The target is ribonuclease VapC, the toxin of a toxin–antitoxin pair. Its site for this antibody Fv spanned several helices, an acidic loop and the C-terminal tail.

Target sequence: MAVDDIVVDAEPLIAYYWDEAGADTVDDVLEEVETGHRDGAISTVTCTEVEYVCARDDPEQASAYVDRIRNWFTVVDAETVWREAAAFKRDHTVALGDAYTLATAAEWDATAYVGADDDYDDITSVEIERFRQDGV

Starting antibody: VH: QVQLVQSGAEVKKPGASVKVSCKASGYTFTDYYIHWVRQAPGQGLEWMGRIDASSGTTKYAPRLQDRVTMTRDTSTSTVYMELSSLRSEDTAVYYCARLGDRGGDDYWGQGTTVTVSS VL: DVVMTQSPLSLPVTLGQPASISCKSSQSVVISNGIQALHWFQQRPGQSPRRLIYKASNRDSGVPDRFSGSGSGTDFTLKISRVEAEDVGVYYCMQMAEPPYTFGQGTRLEIK

The two are predicted to dock like this:
Amino acid sequence: MAVDDIVVDAEPLIAYYWDEAGADTVDDVLEEVETGHRDGAISTVTCTEVEYVCARDDPEQASAYVDRIRNWFTVVDAETVWREAAAFKRDHTVALGDAYTLATAAEWDATAYVGADDDYDDITSVEIERFRQDGV
Amino acid sequence: QVQLVQSGAEVKKPGASVKVSCKASGYTFTDYYIHWVRQAPGQGLEWMGRIDASSGTTKYAPRLQDRVTMTRDTSTSTVYMELSSLRSEDTAVYYCARLGDRGGDDYWGQGTTVTVSS
Amino acid sequence: DVVMTQSPLSLPVTLGQPASISCKSSQSVVISNGIQALHWFQQRPGQSPRRLIYKASNRDSGVPDRFSGSGSGTDFTLKISRVEAEDVGVYYCMQMAEPPYTFGQGTRLEIK
Repeated sequence: MAVDDIVVDAEPLIAYYWDEAGADTVDDVLEEVETGHRDGAISTVTCTEVEYVCARDDPEQASAYVDRIRNWFTVVDAETVWREAAAFKRDHTVALGDAYTLATAAEWDATAYVGADDDYDDITSVEIERFRQDGV
Repeated sequence: QVQLVQSGAEVKKPGASVKVSCKASGYTFTDYYIHWVRQAPGQGLEWMGRIDASSGTTKYAPRLQDRVTMTRDTSTSTVYMELSSLRSEDTAVYYCARLGDRGGDDYWGQGTTVTVSS
Repeated sequence: DVVMTQSPLSLPVTLGQPASISCKSSQSVVISNGIQALHWFQQRPGQSPRRLIYKASNRDSGVPDRFSGSGSGTDFTLKISRVEAEDVGVYYCMQMAEPPYTFGQGTRLEIK
């Protein structure tokens, strides 16, 4: 039985780092990728965002966290998808980092693993999986 | 000005149940877990469990899992902890707490004293 | 369950002198992604607990810089560089790596 490949956005990884709502669900997904039951990819832009957001408390711990994620996930260089990311940014109301996640997911034919942001509601060209619900 | 405000003290007999409330304000309630921690008189802290305020999903300490139930009401930003089949050793101060925070802060309720006596 | 062992359990300190509290876990409190899930709490007399240090070494907002945390894996230390009268209370370490989450026994800090 095949398990869908994912491209992880920053918000699930940041929520996991800070032990926020939904962190248990992210932990399950990270374990699936670590053990090889699921393939995962991450954009270098997402790596940048996770590292600087988490570095507020301890840059060394944040760097170590991102390095472990990069060991489990396939790192996709922003260079390979930047034009498609520009199209997502142009055509939808998404942040730039989200656009790279969507572009990477489209290129990989994978599911974008994202947060609860309403900005993803009109995305139909990429499969969306959310790590938590906003009570709706 | 994050606040967690708990319901008042309770006196119960063995075998009864108690339900303690914890009302949150000053932040986005569904972004965080709420933990419950208790402290028997003169003793240390014991983690009881946590609830995901978004999904309502819970994780309980195994010692208590057959007697504790945690719920939440997103419309009132309130979590509840119910402990059944009370025993004298359940006499404690019960705290709710928000421990995860990107700002490097935690927040605790003021504590609810539950006294179980015959 | 992960057992957290604090020492000393009672810590009388002269005002202005340093204090050091040890916390040892029965197994690593490093989560598989590298996060050190070890935290330090202070409970002043008659008050709710307050976190001082999270993820082994990060001071919470508003915590004085005389408090510092260090250590890794199974061995952790909380230090107070110069004890002040307001530091009287009980200090707990807590692991959040493996449910059930567990606290140390507490270290009572008193001014002698």

The structures were modelled, and every effect on binding is a prediction rather than a measurement. Residues are numbered sequentially along each chain, not by an antibody scheme.

## Round 1: light-chain S32D

With light-chain S32D, the antibody was predicted to grip about as tightly as the starting design. Ser32, in CDR-L1, only grazed target Arg68 and Trp72. Aspartate rested against Trp72 and made a backbone hydrogen bond to Arg68, but its charge lay near target Glu34, perhaps cancelling those gains. Serine stayed.

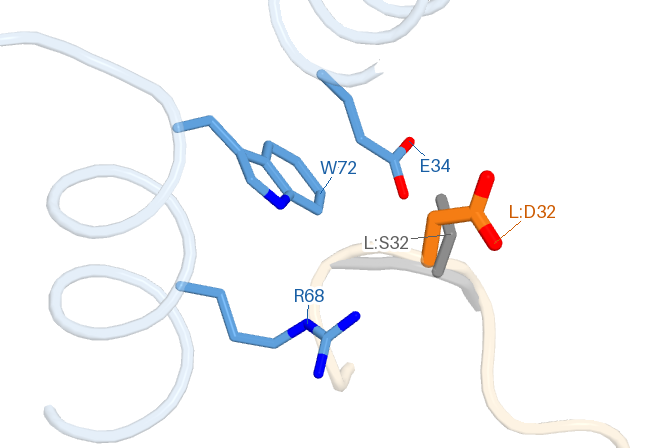
Light-chain S32D, with the old side chain gray, the new one orange, and target Glu34, Arg68 and Trp72 blue. Dashes in these pictures mark polar contacts in a single prediction; a bond that most other predictions lack is treated as absent in the text.

## Round 2: light-chain S32R

Predicted binding under light-chain S32R was improved. Arginine made the same contacts with target Arg68 and Trp72 as aspartate, but also lay against Leu30 and formed salt bridges with Asp27, Glu31 and Glu34. A long, positive side chain apparently suited this acidic helix face. This variant became the working design.

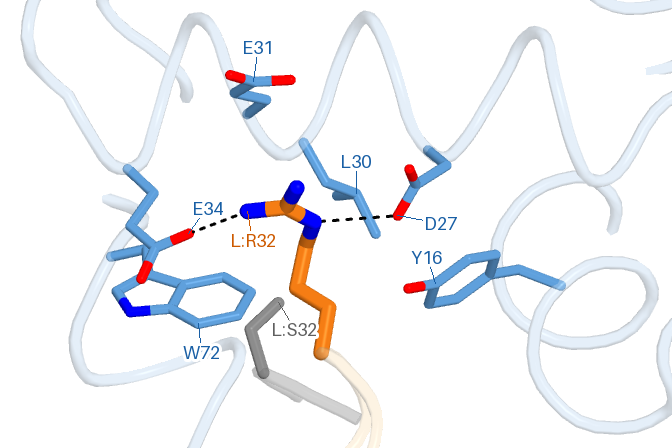
Light-chain S32R beside target Asp27, Leu30, Glu31, Glu34 and Trp72.

## Round 3: heavy-chain S54R

With heavy-chain S54R, binding was expected to be far poorer. Ser54, in CDR-H2, had hydrogen-bonded to the backbone of target Gln133. The variant could not be placed reliably, so crowding or repulsion near target Arg132 was only a possible cause. The replacement was dropped.

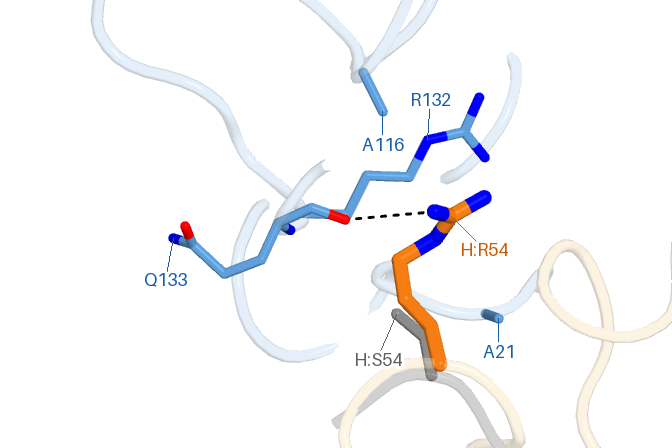
Heavy-chain S54R with target Ala21, Arg132 and Gln133.

## Round 4: heavy-chain Y33D + light-chain R32F

Once heavy-chain Y33D + light-chain R32F was made, the modelled grip was far looser than the working design's. Tyr33, in CDR-H1, had lain against the target loop carrying Asp19 and Glu20. No dependable structure emerged, but aspartate would bring negative charge to that acidic loop, and phenylalanine could not keep arginine's salt bridges. Either could have been responsible, and neither was kept.

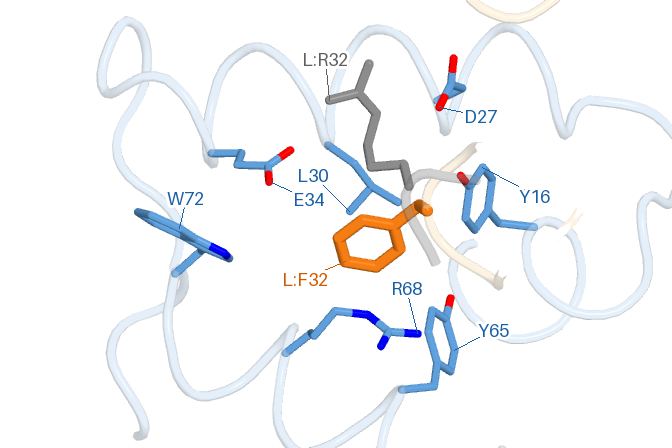
Light-chain R32F with target Asp27, Leu30, Glu34 and Trp72.

## Round 5: heavy-chain Y33F

Computed binding under heavy-chain Y33F was severely impaired. Tyr33 had hydrogen-bonded to target Asp24 and to the backbone of Ala23 and Asp24. Phenylalanine lacks only the hydroxyl, suggesting that these bonds mattered greatly, although the variant's own contacts were uncertain. Tyrosine was retained.

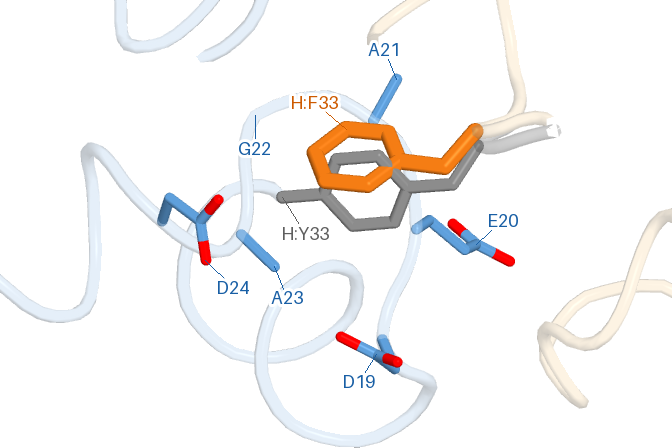
Heavy-chain Y33F laid onto the earlier design's pose, with target Asp19 through Asp24.

## Round 6: heavy-chain D52Y

Heavy-chain D52Y was predicted to make binding much poorer. Asp52, in CDR-H2, had touched target Ala21 and hydrogen-bonded to the backbone of Gly22. A bulky ring may not have fitted so close to the loop, though no trustworthy model was available to show it. Aspartate stayed.

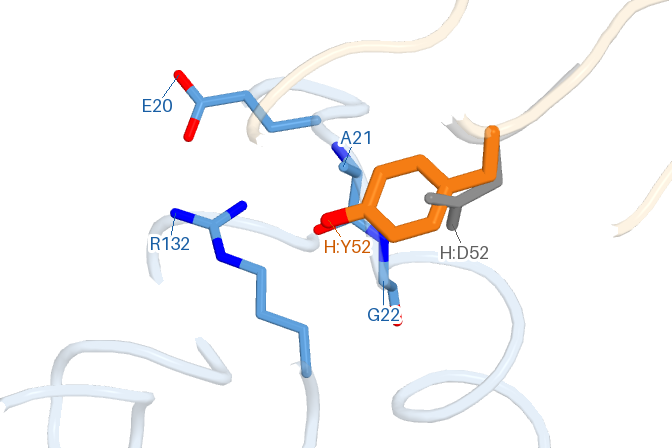
Heavy-chain D52Y overlaid on the earlier pose, near target Glu20, Ala21, Gly22 and Arg132.

## Round 7: heavy-chain Y32N

After heavy-chain Y32N, the antibody was expected to hold the target far more loosely. This CDR-H1 tyrosine had only brushed target Glu20 and Ala21, and the variant's placement was unresolved, so the contacts did not explain the loss. The ring may have supported its own loop, and it was kept.

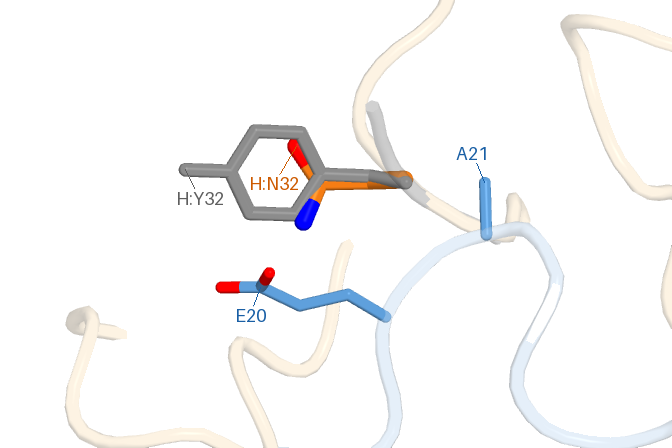
Heavy-chain Y32N laid onto the earlier pose, beside target Glu20 and Ala21.

## Round 8: heavy-chain S54G + light-chain G34R

Predicted binding under heavy-chain S54G + light-chain G34R was greatly impaired. Ser54 had bonded to the backbone of target Gln133, while Gly34, in CDR-L1, had scarcely reached target Arg68. A lost hydrogen bond or repulsion from Arg68 was plausible, but the effects could not be separated and no reliable complex emerged. Both replacements were discarded.

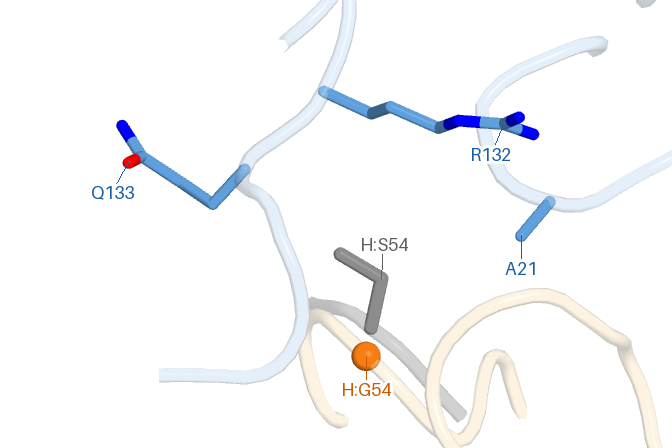
Heavy-chain S54G overlaid on the earlier pose, with target Ala21, Arg132 and Gln133.

## Round 9: light-chain N33L

With light-chain N33L, binding was expected to be better. Asn33, in CDR-L1, had rested against target Tyr16 and Tyr65. Leucine kept those contacts and also reached Leu30, Arg68, Ile69 and Trp72, probably filling a largely hydrophobic pocket between helices better than a polar amide could. It joined the working design.

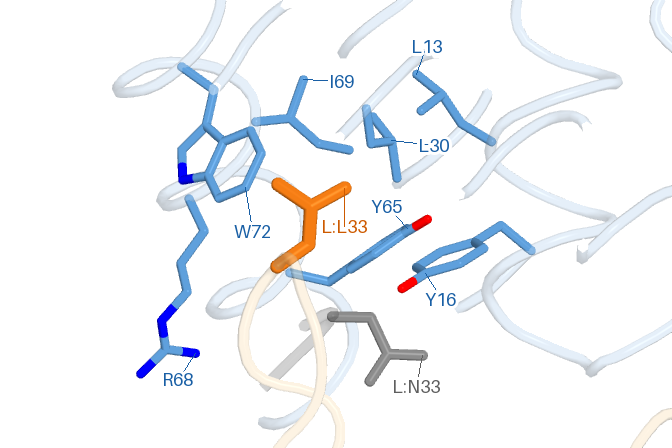
Light-chain N33L among target Tyr16, Leu30, Tyr65, Arg68, Ile69 and Trp72.

## Round 10: heavy-chain S54D + R102S

Once heavy-chain S54D + R102S was made, the predicted grip roughly matched the working design's. Asp54 extended serine's hydrogen bonding along the target backbone from Gln133 to Asp134 and Gly135. In CDR-H3, Ser102 still touched target Trp18 but traded arginine's salt bridge with Glu20 for a hydrogen bond. A gain may have offset a loss, and the pair was not carried forward.

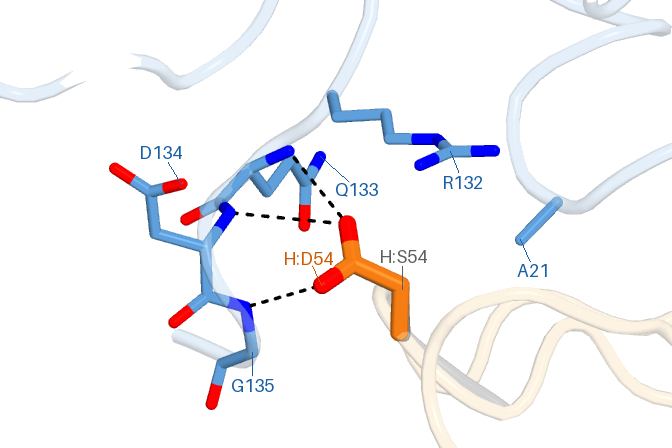
Heavy-chain S54D beside target Arg132, Gln133, Asp134 and Gly135.

## Round 11: heavy-chain Y33H + light-chain I31Y

Modelled binding under heavy-chain Y33H + light-chain I31Y was impaired. Histidine bonded to the backbone of target Asp19 and Glu20 but lost tyrosine's bonds to Ala23 and Asp24. The salt bridge from heavy-chain Arg50 to target Asp19 also disappeared. In CDR-L1, Tyr31 leaned on target Tyr16 as isoleucine had, making histidine the likelier, though unproven, cause. Neither was adopted.

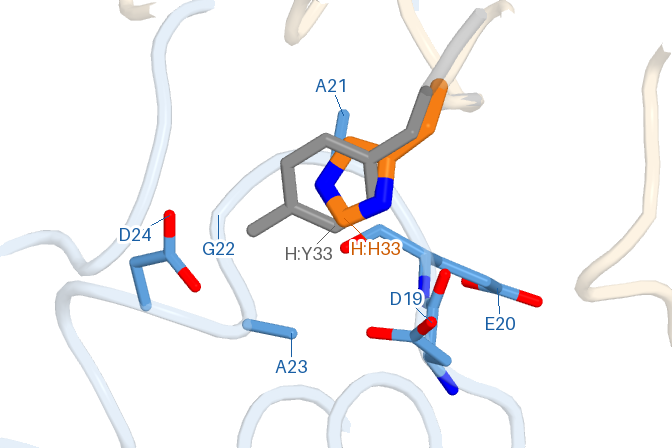
Heavy-chain Y33H with target Asp19 through Asp24.

## Round 12: heavy-chain S54D + light-chain I31K

With heavy-chain S54D + light-chain I31K, binding was predicted to be better. Asp54 kept the bond to target Gln133 and this time formed a salt bridge with Arg132. Lys31 preserved isoleucine's contact with target Tyr16 and added a salt bridge to Asp19. Each met an opposite charge, so either or both may have helped. Both entered the working design.

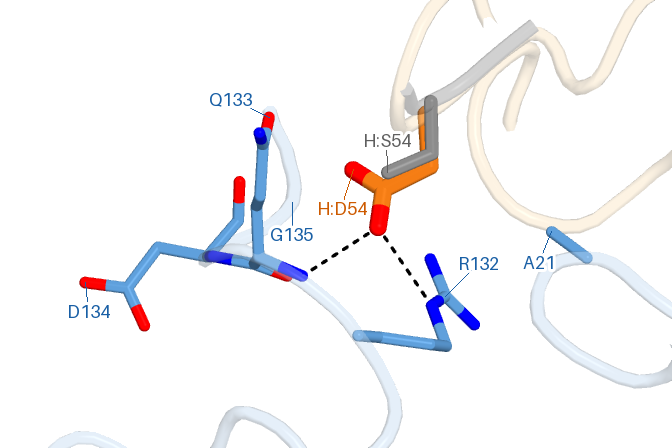
Heavy-chain S54D with target Ala21 and Arg132 through Gly135.

## Round 13: light-chain L33E

Once light-chain L33E was made, the computed grip was looser than the working design's. Glutamate hydrogen-bonded to target Tyr16, but gave up leucine's contacts with Arg68 and Ile69 and sat near Asp27. Negative charge seemed ill suited to a hydrophobic pocket with an acidic rim. Leucine stayed.

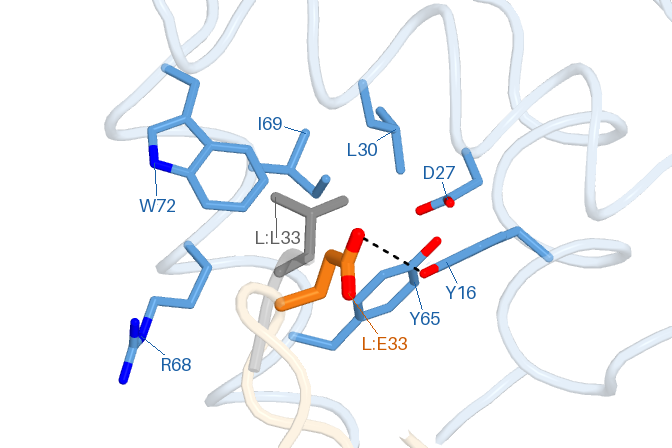
Light-chain L33E among target Tyr16, Asp27, Leu30, Arg68 and Ile69.

## Round 14: heavy-chain D52S + light-chain K31I

Predicted binding under heavy-chain D52S + light-chain K31I was impaired. Ser52 lost aspartate's bond to target Gly22 and hardly reached Ala21, while Ile31 still touched target Tyr16 but could not pair with Asp19. Heavy-chain Asp54 also lost its salt bridge to target Arg132. Either replacement could have contributed, and both were rejected.

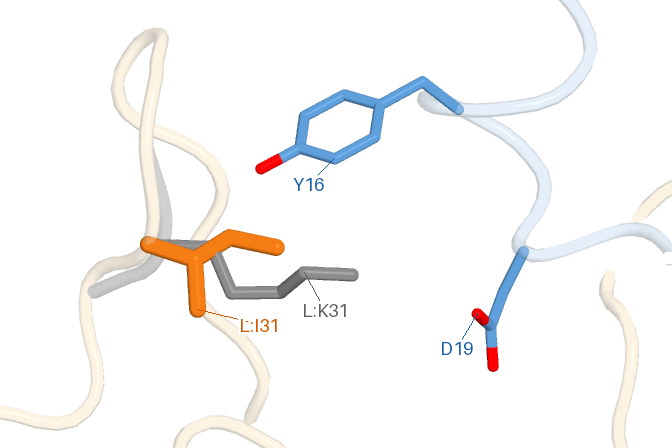
Light-chain K31I beside target Tyr16 and Asp19.

## What the predictions favored

The best design came from round 12 and carried heavy-chain S54D with light-chain I31K + S32R + N33L. It was predicted to bind far better than the start.

Final antibody: VH: QVQLVQSGAEVKKPGASVKVSCKASGYTFTDYYIHWVRQAPGQGLEWMGRIDADSGTTKYAPRLQDRVTMTRDTSTSTVYMELSSLRSEDTAVYYCARLGDRGGDDYWGQGTTVTVSS VL: DVVMTQSPLSLPVTLGQPASISCKSSQSVVKRLGIQALHWFQQRPGQSPRRLIYKASNRDSGVPDRFSGSGSGTDFTLKISRVEAEDVGVYYCMQMAEPPYTFGQGTRLEIK

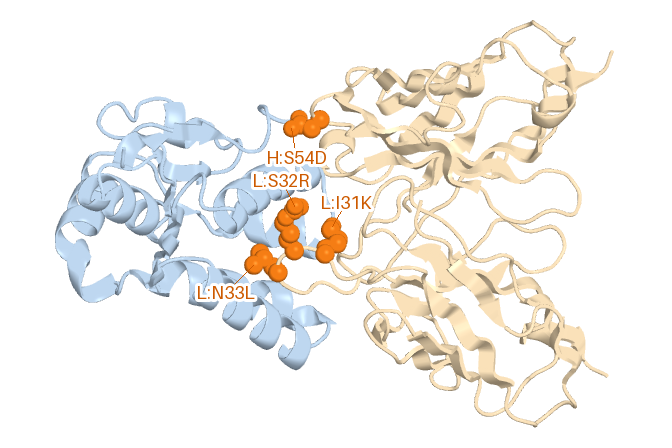
The final complex, with the target pale blue, the antibody pale orange and side chains that differ from the start as orange spheres.

On the light chain, the predictions favored a hydrophobic anchor next to positive charges: Leu33 in the pocket between the target's helices, and Arg32 facing target Asp27, Glu31 and Glu34. Light-chain Lys31 near target Asp19 and heavy-chain Asp54 near target Arg132 were favored as a pair.

On the heavy chain, they favored Tyr33, complete with its hydroxyl, against target Ala23 and Asp24, the compact Asp52 beside target Gly22, and Tyr32 despite its slight contact. Heavy-chain Arg50, Lys59 and Arg102 supplied positive partners for target Asp19, Glu20 and Asp24, though none was tested alone.

The predictions argued against asparagine or glutamate at light-chain position 33, arginine at heavy-chain position 54, a bulky ring at heavy-chain position 52, and giving up heavy-chain Tyr32 or Tyr33.